The nanobody in this study covered a helical face of a TerB family tellurite resistance protein from Bacteroidota, a surface where hydrophobic side chains and glycines lay among charged residues. All structures were computed, and each effect on binding was a prediction drawn from how a model rated the interface, not a measurement.

Target sequence, possibly a single domain of the protein: MERRDYILDEIRKFGQMVLGLMGKLQRLKENALYHTAYSMADQEFESEAGFSLRMLSEMDRENLEAFLRNHPELSVENLELLADLMIEISDDPGCNQKNFLSVARILIEMATERDKTWSAERIGKLAFIEGKQLAV

Starting nanobody (VHH) sequence: EVQLVESGGGLVQPGGSLRLSCVGSGRLSDFYTIGWYRQAPGQEPEFLARIYSWGLTVYADSVKGRFTISRDLAKSTVYLQMDYLKPEDTAVYYCNANPYLSVEEAWGQGTQVTVSS

Predicted structure:
Amino acid sequence: MERRDYILDEIRKFGQMVLGLMGKLQRLKENALYHTAYSMADQEFESEAGFSLRMLSEMDRENLEAFLRNHPELSVENLELLADLMIEISDDPGCNQKNFLSVARILIEMATERDKTWSAERIGKLAFIEGKQLAV
Amino acid sequence: EVQLVESGGGLVQPGGSLRLSCVGSGRLSDFYTIGWYRQAPGQEPEFLARIYSWGLTVYADSVKGRFTISRDLAKSTVYLQMDYLKPEDTAVYYCNANPYLSVEEAWGQGTQVTVSS
Repeated sequence: MERRDYILDEIRKFGQMVLGLMGKLQRLKENALYHTAYSMADQEFESEAGFSLRMLSEMDRENLEAFLRNHPELSVENLELLADLMIEISDDPGCNQKNFLSVARILIEMATERDKTWSAERIGKLAFIEGKQLAV
Repeated sequence: EVQLVESGGGLVQPGGSLRLSCVGSGRLSDFYTIGWYRQAPGQEPEFLARIYSWGLTVYADSVKGRFTISRDLAKSTVYLQMDYLKPEDTAVYYCNANPYLSVEEAWGQGTQVTVSS
């Protein structure tokens, strides 16, 4: 079994975990269970990923870059998924919205730097983040 | 298994409008993204618009300003409002969805839109 096959499996598992959390989050929010939804997402993410979203929210760009070098499961695709999750959780009154949105922006920018590709999705996400930051 | 059904296609004159609908077999909250593509005979499928579960909408440059994607969560329906239609918009229009809990995209069977005088 090649080392690359193991890494690809870890990438897939991480992405599936984040998508699953986002689906559970949306289902709970539809039932007006907002506090439960955000608490569940925060706790389950840390349990599955081995690190907390709050830890990420306190990192600057340099610390995020160092963190990513030690987490090969954070592929370009997973950086964008993680950014999407952080954008959604940034609406939790119990989190530092400014910090969550700042990290989400950096993650999308790093994904773009890694694959050298602009996309309508990334441009739209960055504009969405900017709009939320200005509304505060 | 996710099933998608498109409707609202038909014949329309240039400059006219149509609204396409896409109804899923599940709840819209089961999908990370829902979007629209079209394909004319002998051409590659063309992305048109996408809506994310958390509200972001994205459009292809070719339709931005003329087409609007929206959704009605209560009816489990996603819409594509198409204004200022041109003969070049003639194609089969497909709804596409990416569920949270599936590795495969789901596609509808398509609805024909024909723009002709």

Residues were numbered sequentially along each chain, without an antibody scheme. At the start, the binder's CDR1 reached target E30 and a patch around L19, M22, L81 and D84. CDR2 extended from target D84 across F128 to E121, and CDR3 lay against the helix running from L19 to Q26. Each variant was compared with the parent sequence, meaning the best design up to that point.

## Variant 1: Y32F

Replacing the binder's Y32 with phenylalanine made predicted binding far weaker. This CDR1 tyrosine had rested against target L19, M22, L81 and D84 and formed a hydrogen bond with D84. The variant could not be placed reliably on the target. Since phenylalanine keeps the ring and lacks only the hydroxyl, the link to the D84 carboxylate was probably important. The parent sequence was retained.

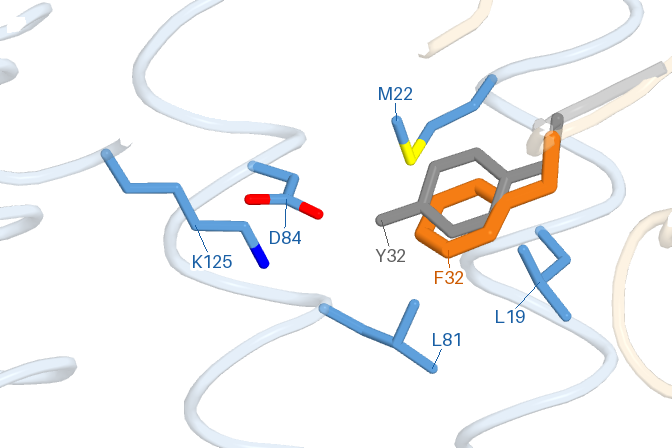
Y32F, overlaid on the earlier design's pose, near target L19, M22, L81 and D84, with the old side chain gray, the new one orange and target residues blue. Here and below, any dashes link polar atoms that lie close in one sampled model; only those that persist from model to model count as bonds in the text.

## Variant 2: L56Q

With L56Q in the binder's CDR2, computed binding went down sharply. The leucine had lain against target G124, K125 and F128, whereas the glutamine variant had no dependable binding geometry. A glycine, the aliphatic stem of a lysine and a phenyl ring make a largely nonpolar surface, which probably offered an amide little in return for shedding its water. Leucine stayed.

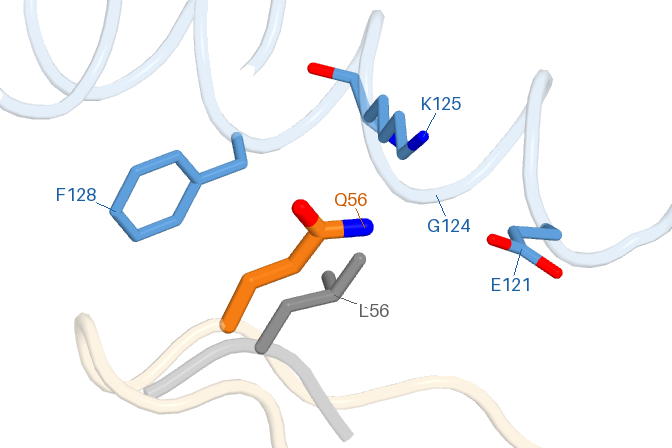
L56Q beside target E121, G124, K125 and F128.

## Variant 3: S29D and Y32S

The paired CDR1 substitutions S29D and Y32S were far inferior by the score. Binder S29 had hydrogen-bonded to target E30, and Y32 had covered the patch beside D84; the variant's position on the target was uncertain. Aspartate might have repelled E30, while serine lacked both the bulk and the reach of tyrosine. The two effects could not be separated, and neither substitution was kept.

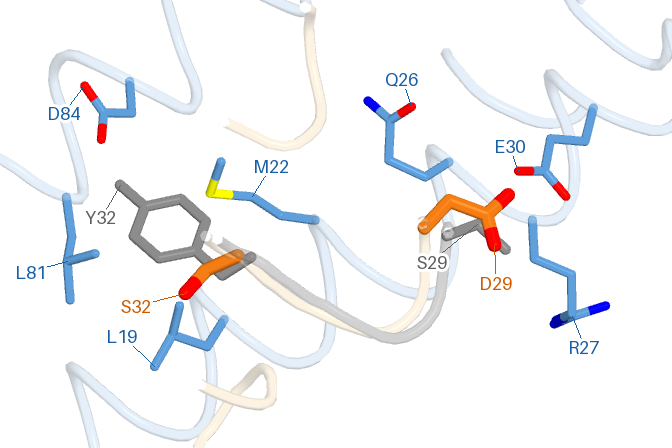
S29D and Y32S, superimposed on the earlier design's pose, with target L19, M22, E30, L81 and D84.

## Variant 4: R50Y

R50Y, in the binder's CDR2, was computed to be highly unfavorable. The arginine had formed a salt bridge with target E121, and with tyrosine there the model found no convincing arrangement of the complex. Tyrosine can donate a hydrogen bond but carries no positive charge, so the result suggested that the ion pair helped anchor this end of the interface. Arginine remained.

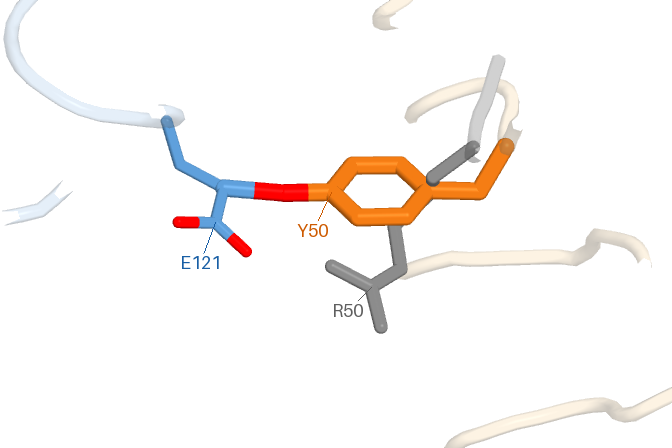
R50Y next to target E121.

## Variant 5: W54Y and L101F

Predicted binding was stronger when W54Y in CDR2 was combined with L101F in CDR3. The binder's tryptophan had contacted target D84, I87, E88, K125 and F128. Tyrosine kept D84, I87 and F128 and added a hydrogen bond to D84, suiting a site where an acid adjoined hydrophobic side chains. Binder L101 had only grazed target G20, while F101 settled against G23, where the absence of a side chain can let a ring approach the helix. Binder Y52 also gained a hydrogen bond to target E121.

Either substitution, or both, could have produced the gain. Both entered the new parent sequence.

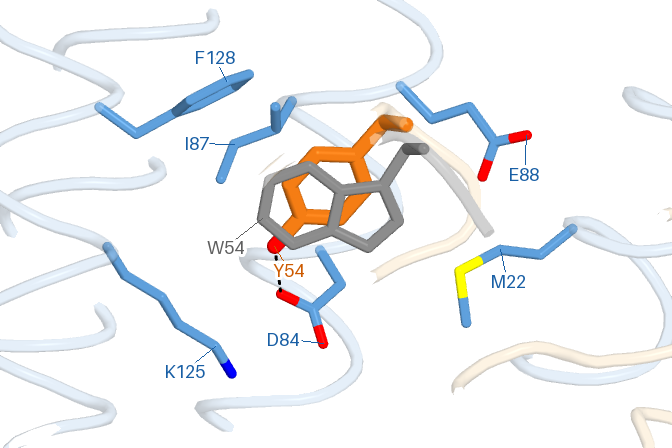
W54Y among target D84, I87, E88, K125 and F128.

## Variant 6: R50G and Y100F

Together, R50G and Y100F sent computed binding steeply down. Binder R50 had both touched and ion-paired with target E121, and Y100 in CDR3 had lain over target L19, M22, G23 and Q26. No trustworthy pose emerged. Glycine removed the charge already implicated by R50Y, which offered a plausible explanation, but this variant could not reveal the separate effect of Y100F. The pair was discarded.

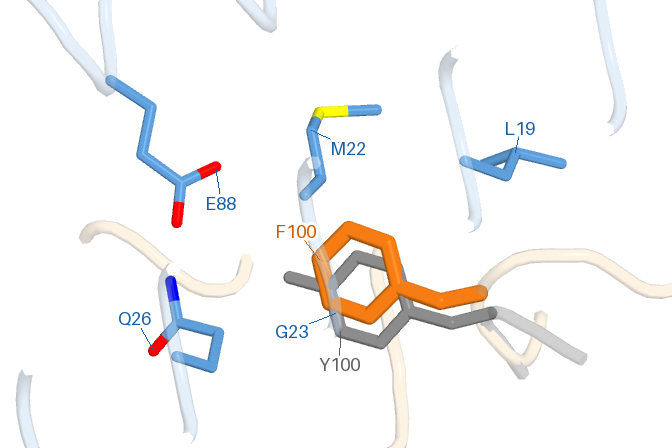
Y100F, laid onto the earlier design's pose, with target L19, M22, G23 and Q26.

## Variant 7: G55M and Y100H

The combination of G55M in CDR2 and Y100H in CDR3 gave much weaker predicted binding. Binder G55 had just brushed target F128, and Y100 had covered the helix around M22 and G23; the variant's contacts could not be established. Methionine might have strained a turn that needed glycine, or the smaller, more polar histidine might have matched the helix surface poorly. Neither was carried forward.

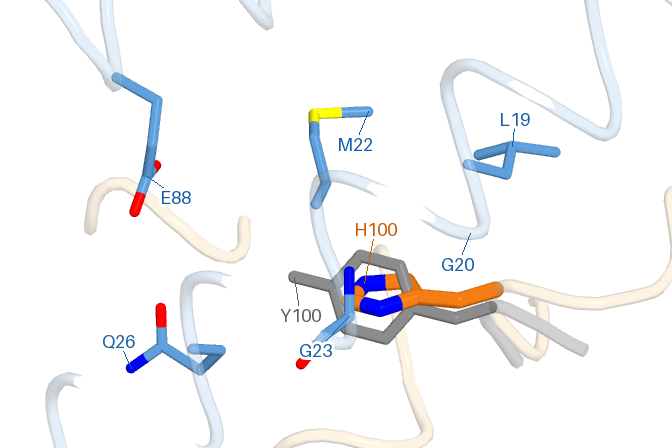
Y100H near target L19, M22, G23 and Q26.

## Variant 8: Y32M and G55F

A variant carrying Y32M and G55F proved greatly inferior by the score. Binder M32 still met target M22, L81 and D84, but lacked the tyrosine's contact with L19 and its hydrogen bond to D84. F55 found no consistent partner, although glycine had been at the edge of target F128.

The binder also shifted. Its Y54 gained a hydrogen bond involving backbone with target E88, its Y100 reached L81, and its F101 reached G15. Meanwhile, binder S29 lost its bond to target E30, and Y52 lost E121 altogether. The result agreed with a need for tyrosine at position 32, though G55F could also have contributed. The parent sequence stood.

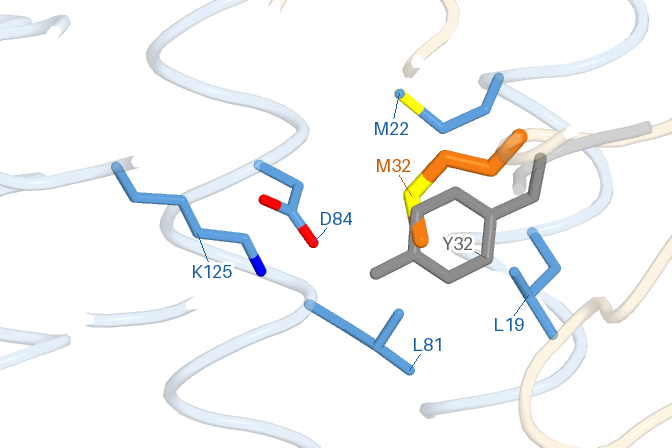
Y32M with target L19, M22, L81 and D84.

## Variant 9: L56N and Y59I

Two CDR2 substitutions, L56N and Y59I, were computed to be strongly unfavorable as a pair. Binder L56 had covered target G124, K125 and F128, whereas Y59 had made only glancing contact with target A120. The modelled complex was too uncertain to interpret. By analogy with L56Q, the amide at position 56 was the likelier cause, but Y59I could not be excluded. Both were dropped.

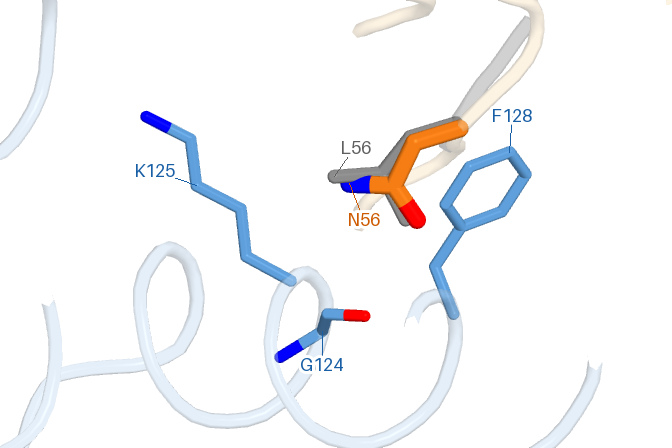
L56N beside target G124, K125 and F128.

## Variant 10: Y54S and V58M

Computed binding fell a long way with Y54S and V58M in CDR2. Binder Y54 had hydrogen-bonded to target D84 while touching I87 and F128, and V58 had sat against target A120 and E121. The variant had no well-defined placement. Serine kept a hydroxyl but probably could not span the site, and the longer methionine might have crowded its neighbors. With the cause unresolved, the parent sequence was kept.

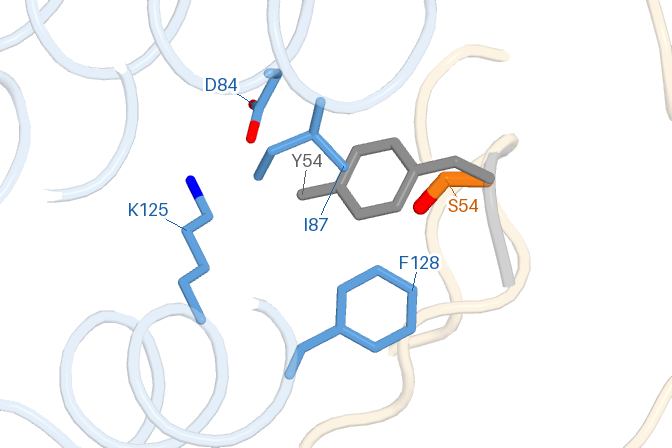
Y54S, overlaid on the earlier design's pose, with target D84, I87, K125 and F128.

## Variant 11: E104D

E104D, in the binder's CDR3, left predicted binding essentially unchanged. Neither glutamate nor aspartate made a lasting contact with the target. Shortening a side chain outside the interface while preserving its charge would be expected to matter little, and glutamate was retained.

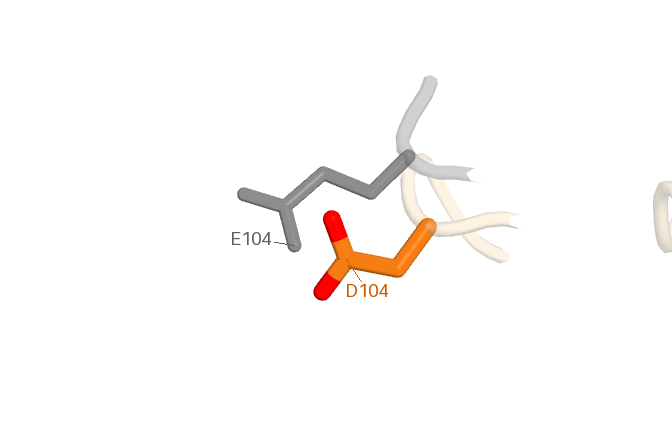
E104D, with no target residue close enough to be drawn.

## Variant 12: L56N

On its own, L56N made predicted binding much weaker. The binder's leucine had again been against target G124, K125 and F128, and the asparagine variant could not be positioned with confidence. This substitution was therefore sufficient for a large loss without Y59I. Asparagine resembles leucine in size and branching, so polarity was the likely problem, as with glutamine. It was not adopted.

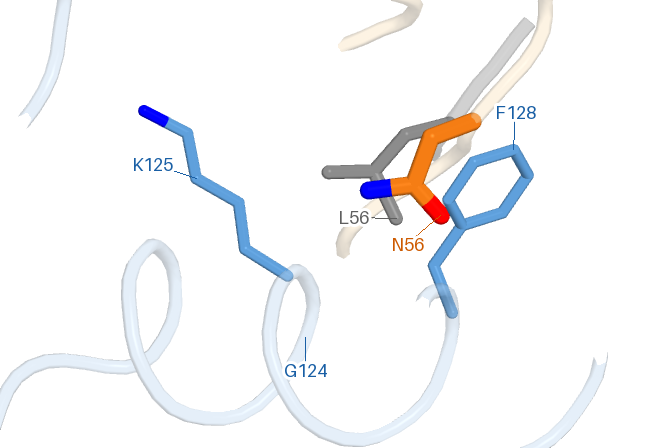
L56N with target G124, K125 and F128.

## Variant 13: L56F

Computed binding went up with L56F. The binder's phenylalanine met the same target residues as leucine had: G124, K125 and F128. Its broad nonpolar face plausibly covered the glycine more fully and suited the neighboring aromatic ring, consistent with the poor results for both amides. Elsewhere, binder S53 gained a hydrogen bond to target E88, and binder V58 lost contact with target A120. This variant became the parent sequence.

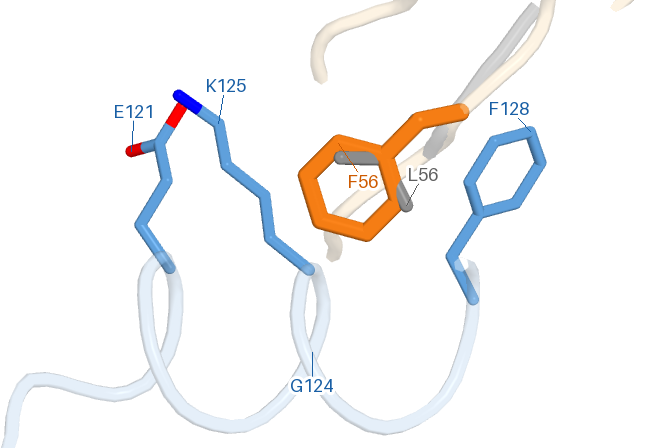
L56F against target G124, K125 and F128.

## Variant 14: S29T

The CDR1 substitution S29T was about level with the parent sequence by the score. Binder S29 had touched and hydrogen-bonded to target E30; threonine did both and also reached target Q26. The preserved hydroxyl probably explained the tolerance, while the extra methyl group brought no evident benefit. Serine stayed.

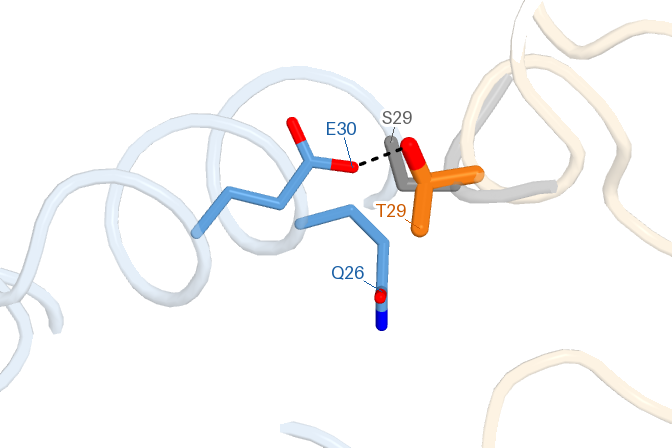
S29T near target Q26 and E30.

## Variant 15: S53R and F56Y

Introducing S53R and F56Y into CDR2 was computed to be very unfavorable. Binder S53 had hydrogen-bonded to target E88, and F56 had covered target G124, K125 and F128. No credible pose was obtained. Arginine could in principle pair with E88 but might have been too large for the space, and tyrosine brought a hydroxyl to a site that had disfavored polar groups. Neither explanation was isolated, and neither substitution was kept.

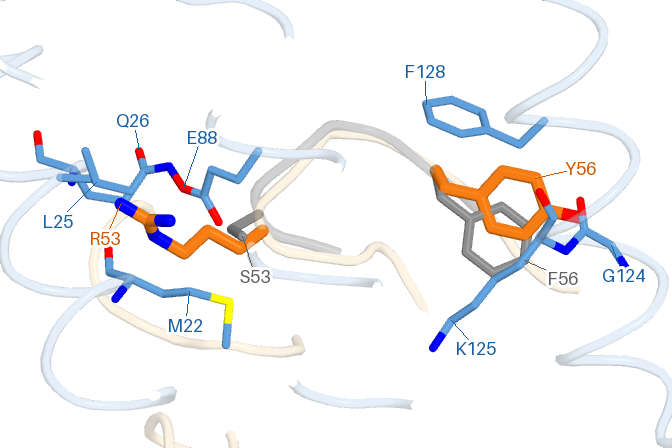
S53R and F56Y, superimposed on the earlier design's pose, with target Q26, E88, G124, K125 and F128.

## Variant 16: Y54R

Predicted binding became far weaker with Y54R. In the parent sequence, the binder's tyrosine had hydrogen-bonded to target D84 and also lain against I87, E88 and F128. The arginine variant had no reliable placement despite the nearby acids. Charge complementarity apparently could not replace an aromatic ring, which both tryptophan and tyrosine had supplied. Tyrosine remained.

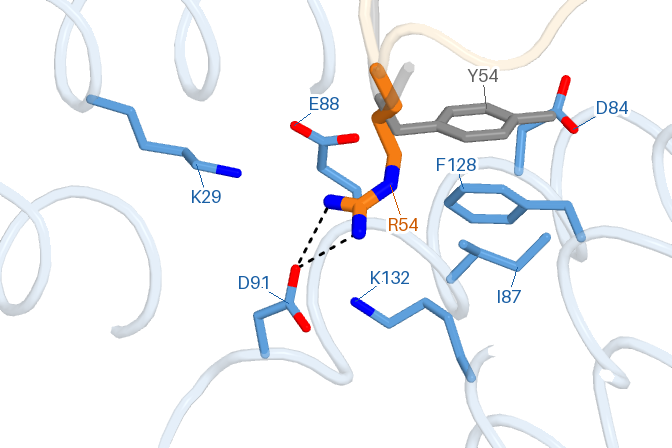
Y54R among target D84, I87, E88 and F128.

## Variant 17: Y100F

Y100F alone, in CDR3, was superior by the score. The binder's phenylalanine kept the tyrosine's contacts with target L19, M22, G23 and Q26, while binder S53 lost its hydrogen bond to target E88. The contacts themselves did not explain the gain, although removing a hydroxyl with no evident target partner might have made the ring easier to bury. The result also pointed to R50G as the main liability in variant 6, though the parent sequences differed. Y100F was carried forward.

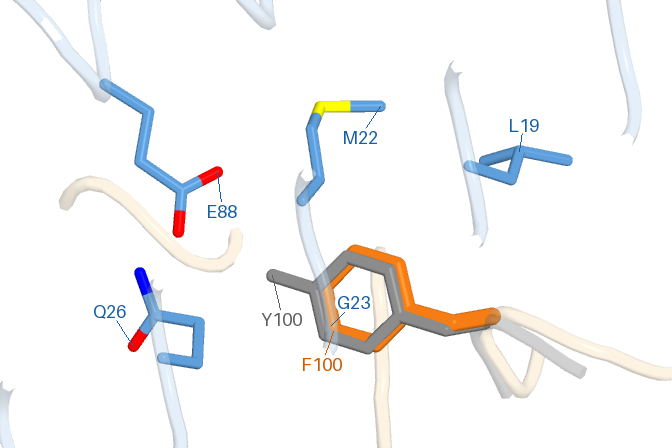
Y100F against target L19, M22, G23 and Q26.

## The resulting design

Variant 17 was the best design overall, carrying W54Y, L56F, Y100F and L101F. Its predicted binding was far stronger than that of the starting nanobody, and its interface was modelled with moderate confidence.

Final nanobody sequence: EVQLVESGGGLVQPGGSLRLSCVGSGRLSDFYTIGWYRQAPGQEPEFLARIYSYGFTVYADSVKGRFTISRDLAKSTVYLQMDYLKPEDTAVYYCNANPFFSVEEAWGQGTQVTVSS

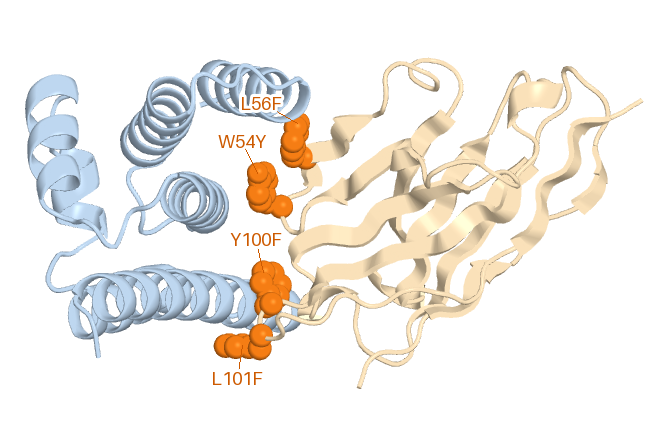
The final complex, with the target pale blue, the binder pale orange and the side chains that differ from the start as orange spheres.

## What the target asked of a binder

The predictions favored aromatic rings on the target's hydrophobic and glycine-bearing patches, with polar groups where an acid could receive them. Binder positions 32 and 54 were best served by tyrosines, both hydrogen-bonded to target D84. Positions 56 and 100 preferred phenylalanine, over target G124, K125 and F128 and over L19, M22, G23 and Q26, respectively. Binder F101 ended against target G20, but its own contribution was never isolated.

Polar contacts flanked these rings. Binder R50 formed a salt bridge with target E121, supported by a hydrogen bond from Y52. Target E30 accepted a hydrogen bond from serine or threonine at binder position 29 and paired with binder R27, although that arginine also lay near the like-charged R27 of the target.

The predictions argued against removing the hydroxyl at binder position 32, losing the arginine at 50, placing arginine at 54 or putting an amide at 56. Bulky replacements for binder S53 and G55 also warranted caution, though they were tested only alongside other substitutions.